Side-chain swaps in a nanobody designed against GrpE

The target is the nucleotide exchange factor GrpE from Lactobacillales, possibly a single domain of it: ISNIQKRNAKERQDAAKYRSQSLAQNLLNVIDNLERAIASPSESEDAQNLKKGIEMVYESFLYALKEEGIEEIDALDQPFDPTLHHAVQTVPVEEGQEADLVVQVYQKGYKLKDRVLRPAMVIVSQ

The starting binder is a nanobody (VHH) of 114 residues: DVQLQESGGGLVQAGGSLRLSCAASGSISSLNDMGWWRQAPGKEREFVARIKKSGKTYLADSVKGRFTISIDSAENTLALQMNRLKPEDTAVYYCFATTKWDYWGQGTQVTVSS

The predicted pose of the binder on its target:
């Protein structure tokens, strides 16, 4: 009974700690789409003004996510970490360069507190 | 904010050369990360090259020894010199720059005929 009660309390704590996980995973595509819209070329003054508005929405969205413990995984120029990063391409290391370094990010990764929601997809030096 | 415009693409025969340029709004020398991606029809985009503000460069294995990435401070452009081109190099080439945001150009088509 004591061991069962301890296990049940742990399960309740985890459920509360990660209650937003399913929603957060579904929202990663929203982040990606907002970034694509911001990155699009601005051809007219009206499009540039709309893009600035989208940037404000994006910033507010990331702030709200951060308040829930959702943050981008550090990747660019970091040592490759297979628990956080997934290599989709490698590049050769020249003499004097560091191996196992993230040299570019293909797709941003996100975590909810200490749980990886989506790894960063990266280009790694070998 | 940064705006990028590529130029220099076109049709070239295998073994030939092309030089791509990417103009950035503002001073290109103040950017930390710049480079090139490419995307062939029906394929995922592929990393081609990156140059850091320090001058350190990284090139994909498929282009190492044939492509050179550089910054032309006098012209305020990022360049990709492409030599000994192969049909497999056929793709849309995108310039990128990273500041607070990742910025991409509209792309320039490179077609290498056999």
């Amino acid at each position: 009974i004591s061991n069962i009660q301890k296990r049940n309390a742990k399960e309740r704590q985890d459920a509360a700690k990660y209650r937003s996980q399913s929603l957060a995973q579904n929202l990663l595509n929203v982040i990606d789409n907002l970034e694509r819209a911001i990155a699009s070329p601005s051809e007219s003054e009206d499009a540039q003004n709309l893009k600035k508005g989208i940037e404000m929405v994006y910033e507010s969205f990331l702030y709200a996510l951060k308040e829930e413990g959702i943050e981008e995984i550090d990747a660019l120029d970091q040592p490759f970490d297979p628990t956080l990063h997934h290599a989709v391409q490698t590049v050769p290391v020249e003499e004097g360069q560091e191996a196992d370094l993230v040299v570019q990010v293909y797709q941003k990764g996100y975590k909810l507190k200490d749980r990886v929601l989506r790894p960063a997809m990266v280009i790694v030096s070998q | 904010d940064v705006q990028l415009q590529e130029s220099g693409g076109g049709l070239v025969q295998a073994g030939g050369s092309l030089r791509l340029s990417c103009a950035a709004s503002g001073s290109i020398s103040s950017l930390n990360d710049m480079g090139w991606w490419r995307q062939a029809p029906g394929k995922e985009r592929e990393f081609v090259a990156r140059i850091k503000k320090s001058g350190k460069t990284y090139l994909a294995d498929s282009v190492k020894g044939r492509f050179t990435i550089s910054i032309d401070s006098a012209e305020n452009t990022l360049a990709l010199q492409m030599n000994r081109l192969k049909p497999e190099d056929t793709a849309v080439y995108y310039c990128f720059a990273t500041t607070k945001w990742d910025y991409w150009g509209q792309g320039t088509q490179v077609t290498v005929s056999s």

Residues are numbered sequentially along each chain, without an antibody numbering scheme. Every structure and outcome described here comes from computer modelling of the interface, and none has been measured.

The site spans helices and strands of the target. In the starting model, the binder's CDR3 meets the helices, with W101 against target I38, E55 and Y58, and K100 paired with target E59. Binder framework residues W37, R45 and F47 cover the strands around target V91, Q104, Y106 and I123. CDR2 reaches target L76, D77, Q97 and V103.

Each candidate is made from the current lead, initially the starting design, and compared with it. Swaps always name binder positions, and they carry forward only when their candidate becomes the lead.

1. The first candidate carries K52S in CDR2, and predicted binding is essentially unchanged. The lysine forms a salt bridge with target D77, whereas the short, neutral serine only grazes that residue. The bridge therefore seems dispensable here, perhaps because water competes for the charges and binder R50 also pairs with D77. The starting design remains the lead.

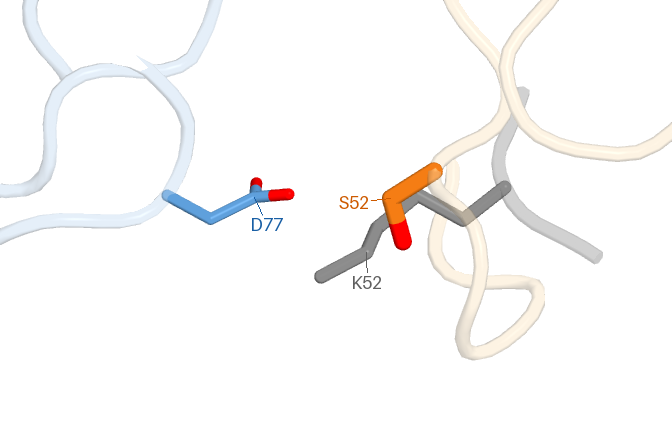
Close-up of K52S beside target D77, with the old side chain in gray, the new one in orange and target residues in blue. Throughout, dashed lines are the polar contacts of just the one model drawn; some don't hold up in repeat predictions, and the text doesn't count them.

2. Combining L59D in CDR2 with F96V in CDR3 gives a predicted loss. The leucine lies at the fringe of target V91 and P92, and the aspartate replacing it brings a negative charge close to target E94. Meanwhile, the phenylalanine rests against target Q104, but the smaller valine makes no lasting contact. Charge repulsion and lost packing are both plausible causes, and this pair cannot separate them. Neither swap is kept.

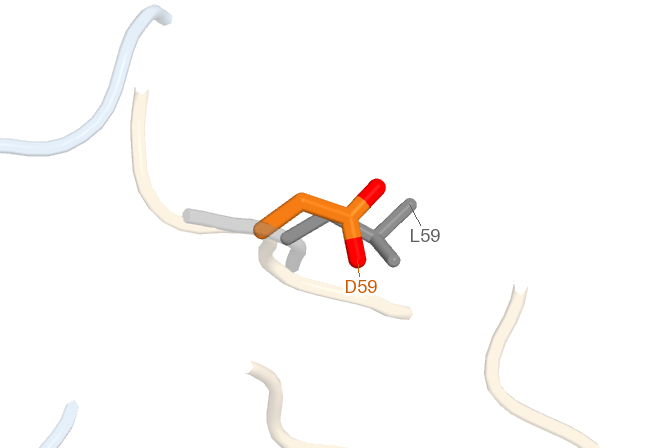
Close-up of L59D, with no target residue near enough to be drawn.

3. With R50Y in CDR2, computed binding stays about level. The arginine lies against target L76 and V103, forms a salt bridge with D77 and hydrogen-bonds to the V103 backbone. Tyrosine gives these up and leans on target Q104 instead. Elsewhere, binder Y58 gains contact with target V91 and binder W101 with target E35. Binder D1 and D33 lose their close approaches to like charges, while binder E44 loses its hydrogen bond to target Y106. The gains and losses appear to cancel, and the lead keeps R50.

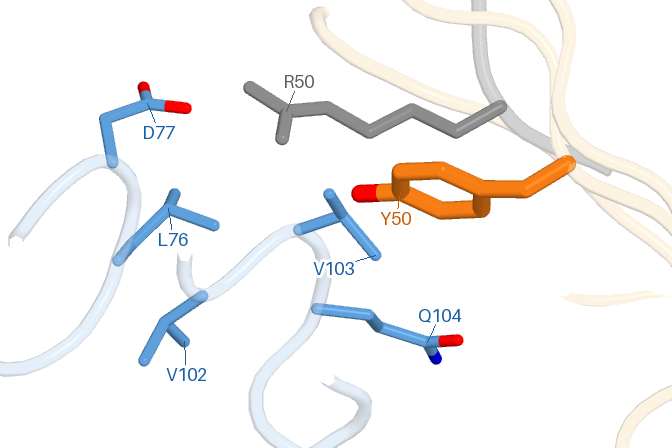
Close-up of R50Y among target L76, D77, V103 and Q104.

4. T57I, also in CDR2, is expected to reduce affinity. Both residues hydrogen-bond to target Q97 through their backbone, so the larger, nonpolar isoleucine adds no contact of its own. Binder K64, however, stops resting against target P92. A small shift in this part of the binder may be responsible, though the contacts at position 57 do not explain the result. Threonine stays.

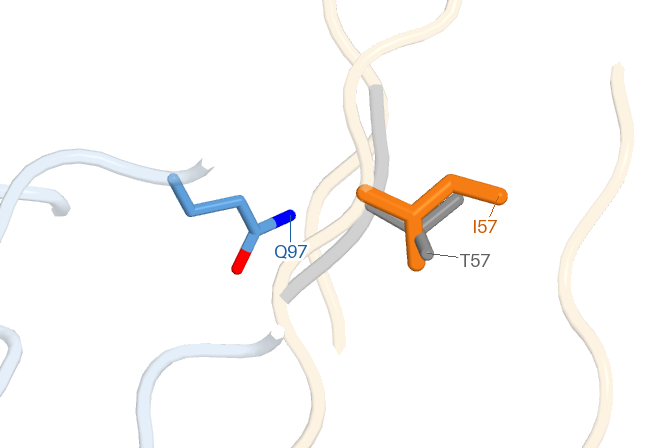
Close-up of T57I next to target Q97.

5. The next candidate has D102E in CDR3, and computed binding goes up. The aspartate makes only glancing contact with target A39, while the glutamate forms a hydrogen bond with target Q104. The charge is the same, so the likely advantage is reach: an extra methylene group lets the carboxylate meet a polar partner on the strand. This candidate becomes the current lead.

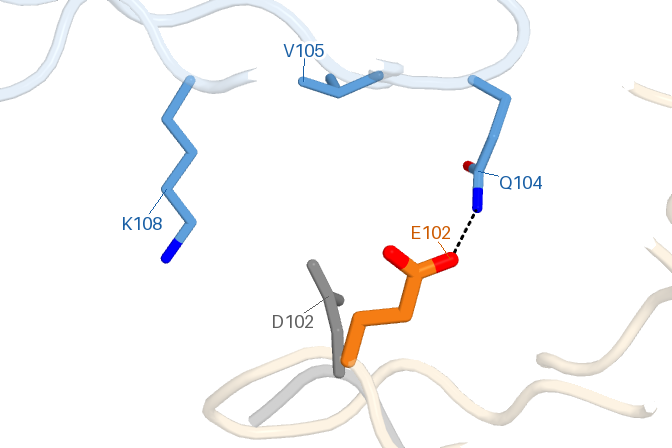
Close-up of D102E with target Q104, V105 and K108.

6. W101F in CDR3 yields a better predicted binder. The tryptophan sits against I38, E55 and Y58 on the target's helices. Phenylalanine keeps those contacts and adds target E35. An aromatic ring can lie against the nonpolar stems of glutamates as well as against isoleucine and tyrosine, and the smaller ring probably settles more snugly among them. The current lead now carries W101F and D102E.

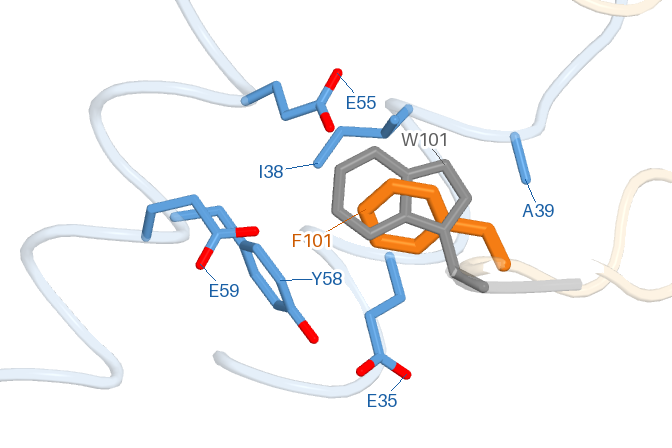
Close-up of W101F among target E35, I38, E55 and Y58.

7. Swapping L59V in CDR2 makes no appreciable difference to predicted binding. Leucine skims target V91, P92 and E94, and valine still skims V91 and P92. A hydrogen bond from binder Q3 to the backbone of target S42 disappears without evident cost. This peripheral position seems to tolerate a smaller nonpolar side chain, which leaves open whether charge was the problem in candidate 2. The lead retains L59.

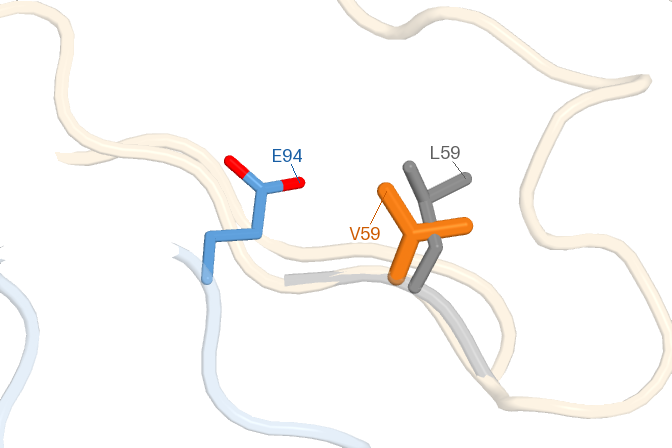
Close-up of L59V near target E94.

8. R50N and Y58H are introduced together in CDR2, and predicted binding is about the same. Asparagine loses the arginine's salt bridge with target D77, but keeps the hydrogen bond to the target V103 backbone and adds one to Q104. The binder's tyrosine covers target V91, Q97 and V103, of which histidine retains only V103. Binder K52 gains a hydrogen bond to the V103 backbone, while binder E44 and R45 lose theirs to target Y106 and binder W37 loses contact with target Q104. The new polar contacts may offset the losses. The pair is not carried forward.

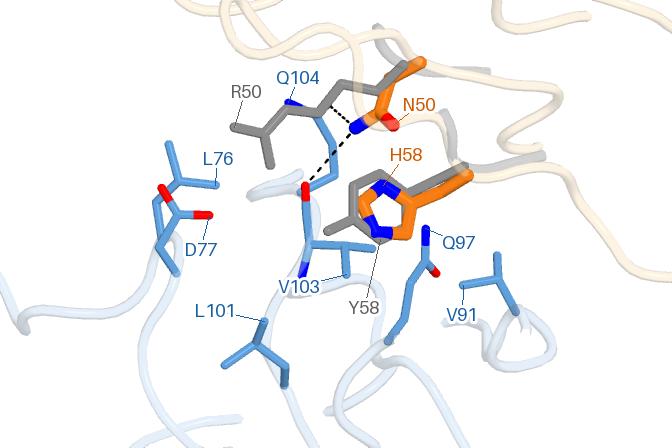
Close-up of R50N and Y58H with target D77, V91, Q97, V103 and Q104.

9. F96Y in CDR3 brings neither a predicted gain nor a predicted loss. Tyrosine lies against target Q104 just as phenylalanine does, and its hydroxyl allows a hydrogen bond to the same residue. A new hydrogen bond need not be a net benefit, since both partners must give up water to form it, and that may be the case here. F96 remains in the lead.

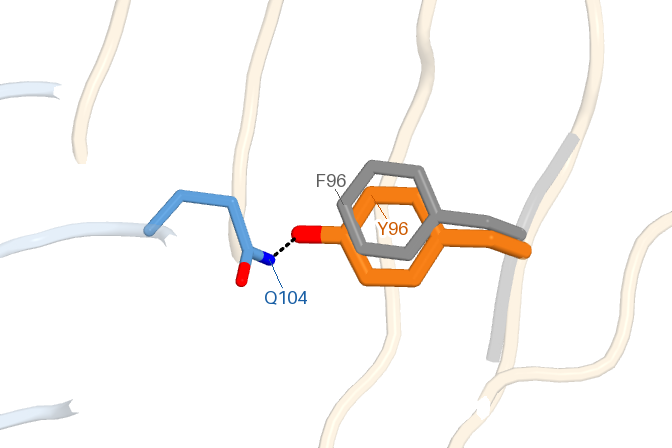
Close-up of F96Y against target Q104.

10. With R50H in CDR2, computed binding goes down. Histidine rests against target V103 and Q104, but makes neither the arginine's salt bridge with D77 nor its hydrogen bond to the V103 backbone. Binder W37 gains a hydrogen bond to Q104 and binder K52 engages V103, while binder E44 and R45 lose their hold on target Y106. Losing the salt bridge is an insufficient explanation, because the tyrosine and asparagine candidates lose it too. The wider disengagement from Y106, which here includes the packing of R45, may matter more. The lead is unchanged.

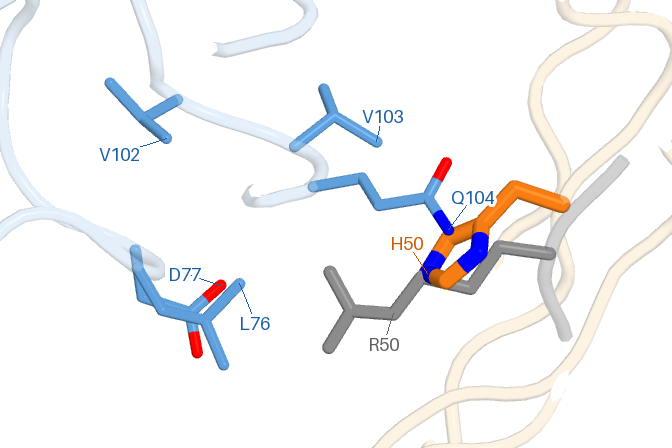
Close-up of R50H among target L76, D77, V103 and Q104.

11. E102P in CDR3 produces a large predicted loss. In this lead's model the glutamate only brushes target A39, Q104 and V105, so its hydrogen bond to Q104 is not a constant feature. Proline brushes target E35 and A39. The larger changes lie elsewhere: binder F101 loses contact with target E35 and binder R45 lets go of target Y106, although binder K100 settles against target E59. Proline restricts the backbone and has no amide hydrogen, so it probably distorts the loop that positions F101. Glutamate is retained.

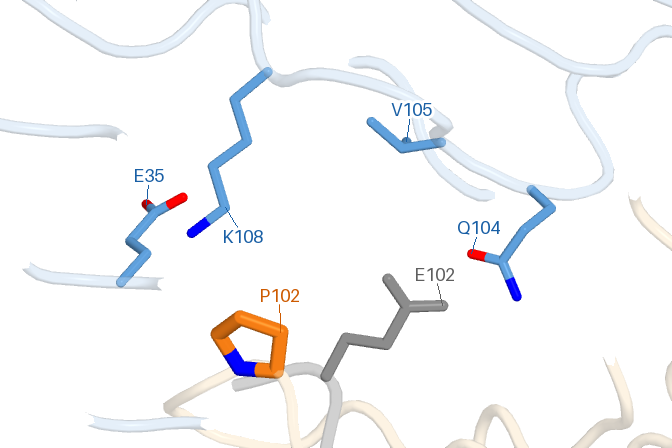
Close-up of E102P with target E35, Q104, V105 and K108.

12. The candidate with K52H in CDR2 is a far poorer predicted binder. The lysine forms a salt bridge with target D77, but with histidine the modelling finds no reliable arrangement of the complex, so no new contacts can be described. Serine gives up the same bridge at no evident cost in candidate 1, albeit in an earlier lead. A poor fit of the histidine ring is thus a more plausible cause than the missing charge alone, but it remains a guess. K52 stays.

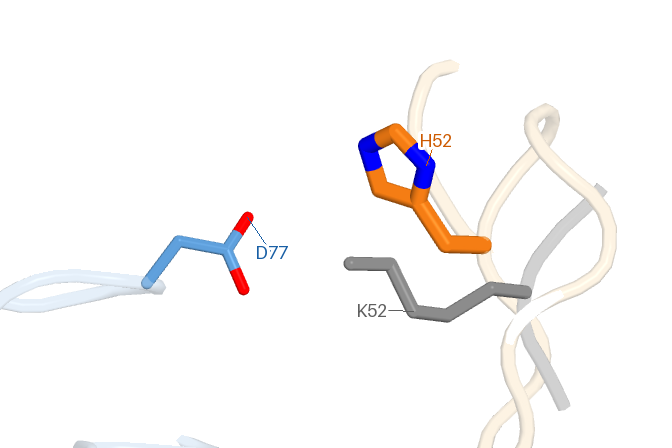
Close-up of K52H beside target D77.

13. Y58H, this time alone, sharply reduces predicted binding. The binder's tyrosine spreads across target V91, Q97 and V103, whereas the histidine variant cannot be placed on the target with confidence. A smaller, more polar ring may cover this largely nonpolar patch less well. Yet the same swap is tolerated alongside R50N in candidate 8, so its effect appears to depend on its neighbours, and the hydrogen bonds gained there may compensate. The lead keeps its tyrosine.

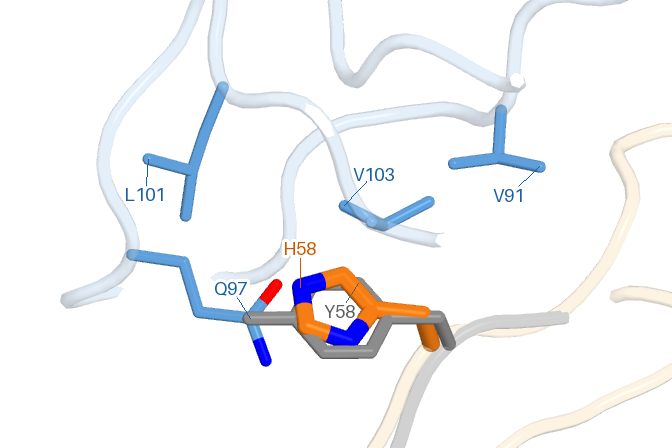
Close-up of Y58H with target V91, Q97, L101 and V103.

14. Y58D at the same CDR2 position is expected to reduce affinity greatly. Again there is no trustworthy model of the complex to set against the tyrosine's contacts with target V91, Q97 and V103. Aspartate removes the ring altogether and offers a charge to a patch rich in valine. Both single swaps suggest that, with R50 in place, this position needs a broad aromatic surface. The swap is dropped.

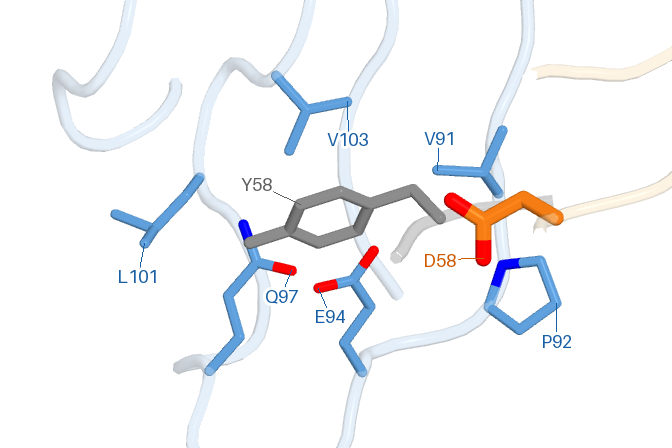
Close-up of Y58D with target V91, E94, Q97 and V103.

15. K56I in CDR2 and T98E in CDR3 together give a predicted gain. The lysine only skirts target G96 and Q97, while isoleucine sits against Q97. Likewise, the threonine is marginal to target L76 and Q104, while the longer glutamate reaches L76 and rests on it. Elsewhere, binder R50 gains a hydrogen bond to target Q104, binder K64 a salt bridge with target E94, and binder W104 a backbone-to-backbone hydrogen bond with target A39. These apparently outweigh the loss of the R50 bridge to target D77 and of hydrogen bonds from binder Q3 and F47. Neither swap can be credited separately, and both enter the current lead.

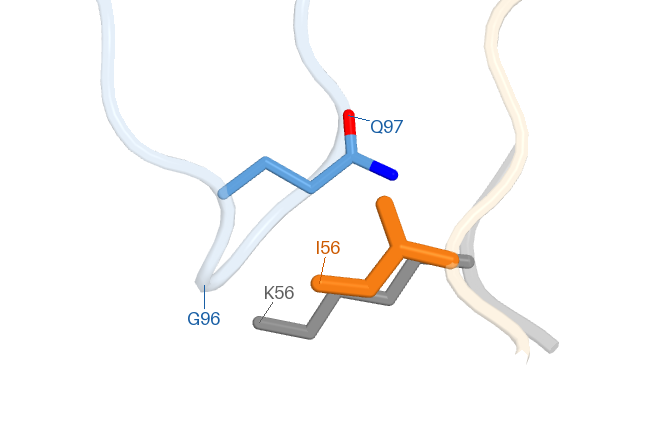
Close-up of K56I next to target G96 and Q97.

16. Predicted binding is reduced by S54D in CDR2. Neither serine nor aspartate makes a persistent contact with the target. The visible change is in the framework, where binder W104 loses both its backbone hydrogen bond and its packing with target A39. An added negative charge may be unwelcome near this acidic site, but the local contacts do not account for that distant effect. Serine is kept.

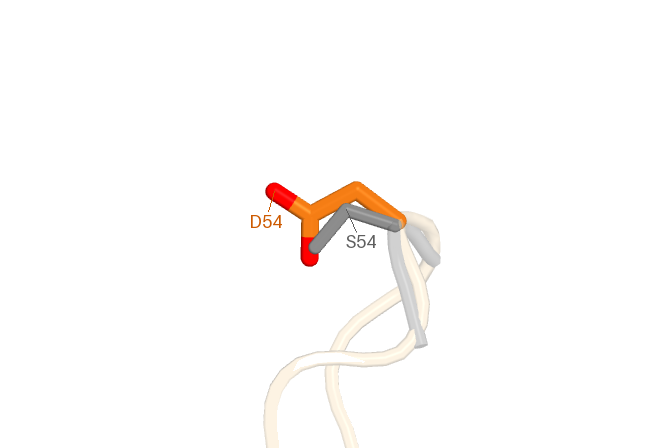
Close-up of S54D, which has no target residue close enough to show.

17. T99R in CDR3 leaves computed binding much as it was. Neither the threonine nor the arginine engages the target consistently. Although the site has many acidic residues, a positive charge seems to offer little when it finds no partner. The lead continues with T99.

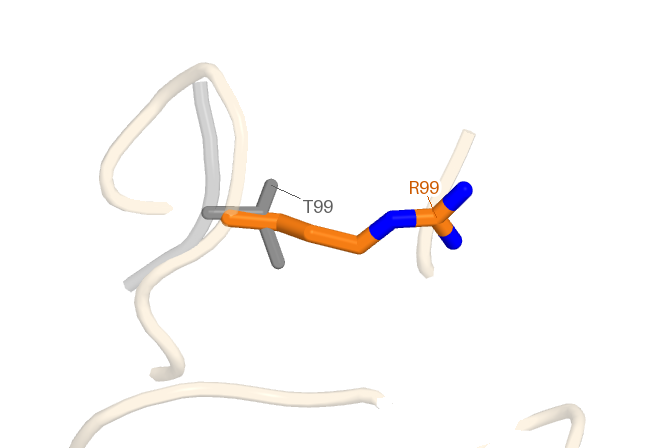
Close-up of T99R, with no target residue within drawing range.

18. With F101R in CDR3, computed binding falls steeply. Phenylalanine nestles among target E35, I38, E55 and Y58, whereas arginine makes only faint contact with E55. Binder K100 also loses a salt bridge with target E55, binder E102 its hydrogen bond to target Q104, and binder E44 its hydrogen bond to target Y106. The nearby glutamates might seem to invite a positive charge, but the results with tryptophan, phenylalanine and arginine suggest that this spot chiefly rewards aromatic packing. F101 stays.

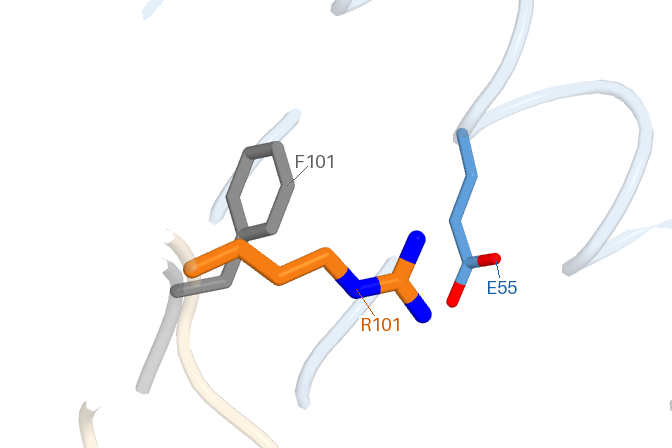
Close-up of F101R near target E55, with the old binder laid onto the new pose.

19. E98D in CDR3 is expected to enhance affinity. The glutamate rests against target L76, and the shorter aspartate scarcely reaches it. Binder W37 gains contact with target I123, while binder I56 loses contact with target Q97. Drawing a carboxylate back from a leucine may let the framework seat better, though the contacts alone do not settle the cause. The result does suggest that contact between position 98 and L76 is unnecessary. This candidate becomes the lead.

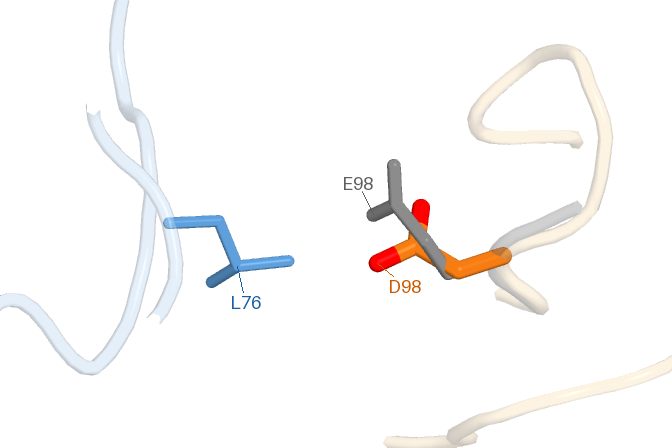
Close-up of E98D beside target L76.

The best design overall is candidate 19, a far better predicted binder than the start, with a confidently modelled interface. It differs from the starting design by K56I, T98D, W101F and D102E.

Its sequence is: DVQLQESGGGLVQAGGSLRLSCAASGSISSLNDMGWWRQAPGKEREFVARIKKSGITYLADSVKGRFTISIDSAENTLALQMNRLKPEDTAVYYCFADTKFEYWGQGTQVTVSS

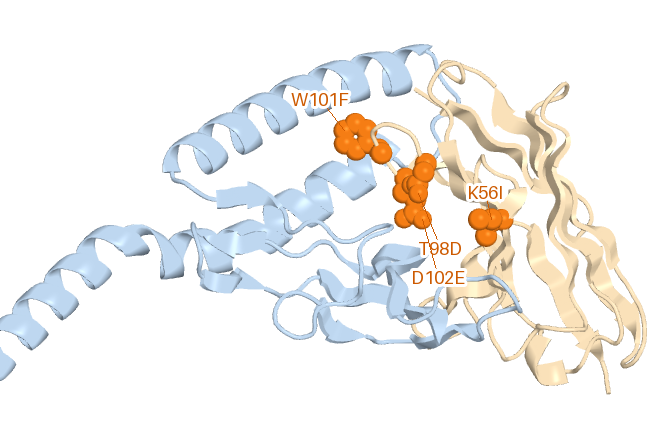
The whole final complex, with the target in pale blue, the binder in pale orange and the side chains that differ from the start as orange spheres.

For this target, the predictions favor aromatic side chains on both the helices and the strands. Binder position 101 does best with phenylalanine against target E35, I38, E55 and Y58, and binder position 58 with tyrosine across target V91, Q97 and V103. The framework supplies much of the remaining surface, although it is not varied here. Binder W37 and F47 cover target Q104 and I123, binder E44 and R45 hold target Y106, and binder W104 lies along target A39 to P41.

Around these contacts, the models favor polar side chains of suitable length. Glutamate at binder position 102 can reach target Q104, which also meets binder R50 and an aromatic ring at position 96. Aspartate is preferred to glutamate at binder position 98, and threonine to isoleucine at 57. Isoleucine at 56 is supported only as part of a paired swap. Binder K52, K64 and K100 form salt bridges with the target's acidic residues, but the bridges to target D77 appear individually expendable.

The predictions argue against arginine at binder position 101, proline at 102, histidine at 50 or 52, aspartate at 54 or 58, histidine at 58 on its own, and L59D combined with F96V. Extra hydrogen bonds or charges bring no automatic benefit. What the models favor is a close fit that preserves contact with the helices and strands together.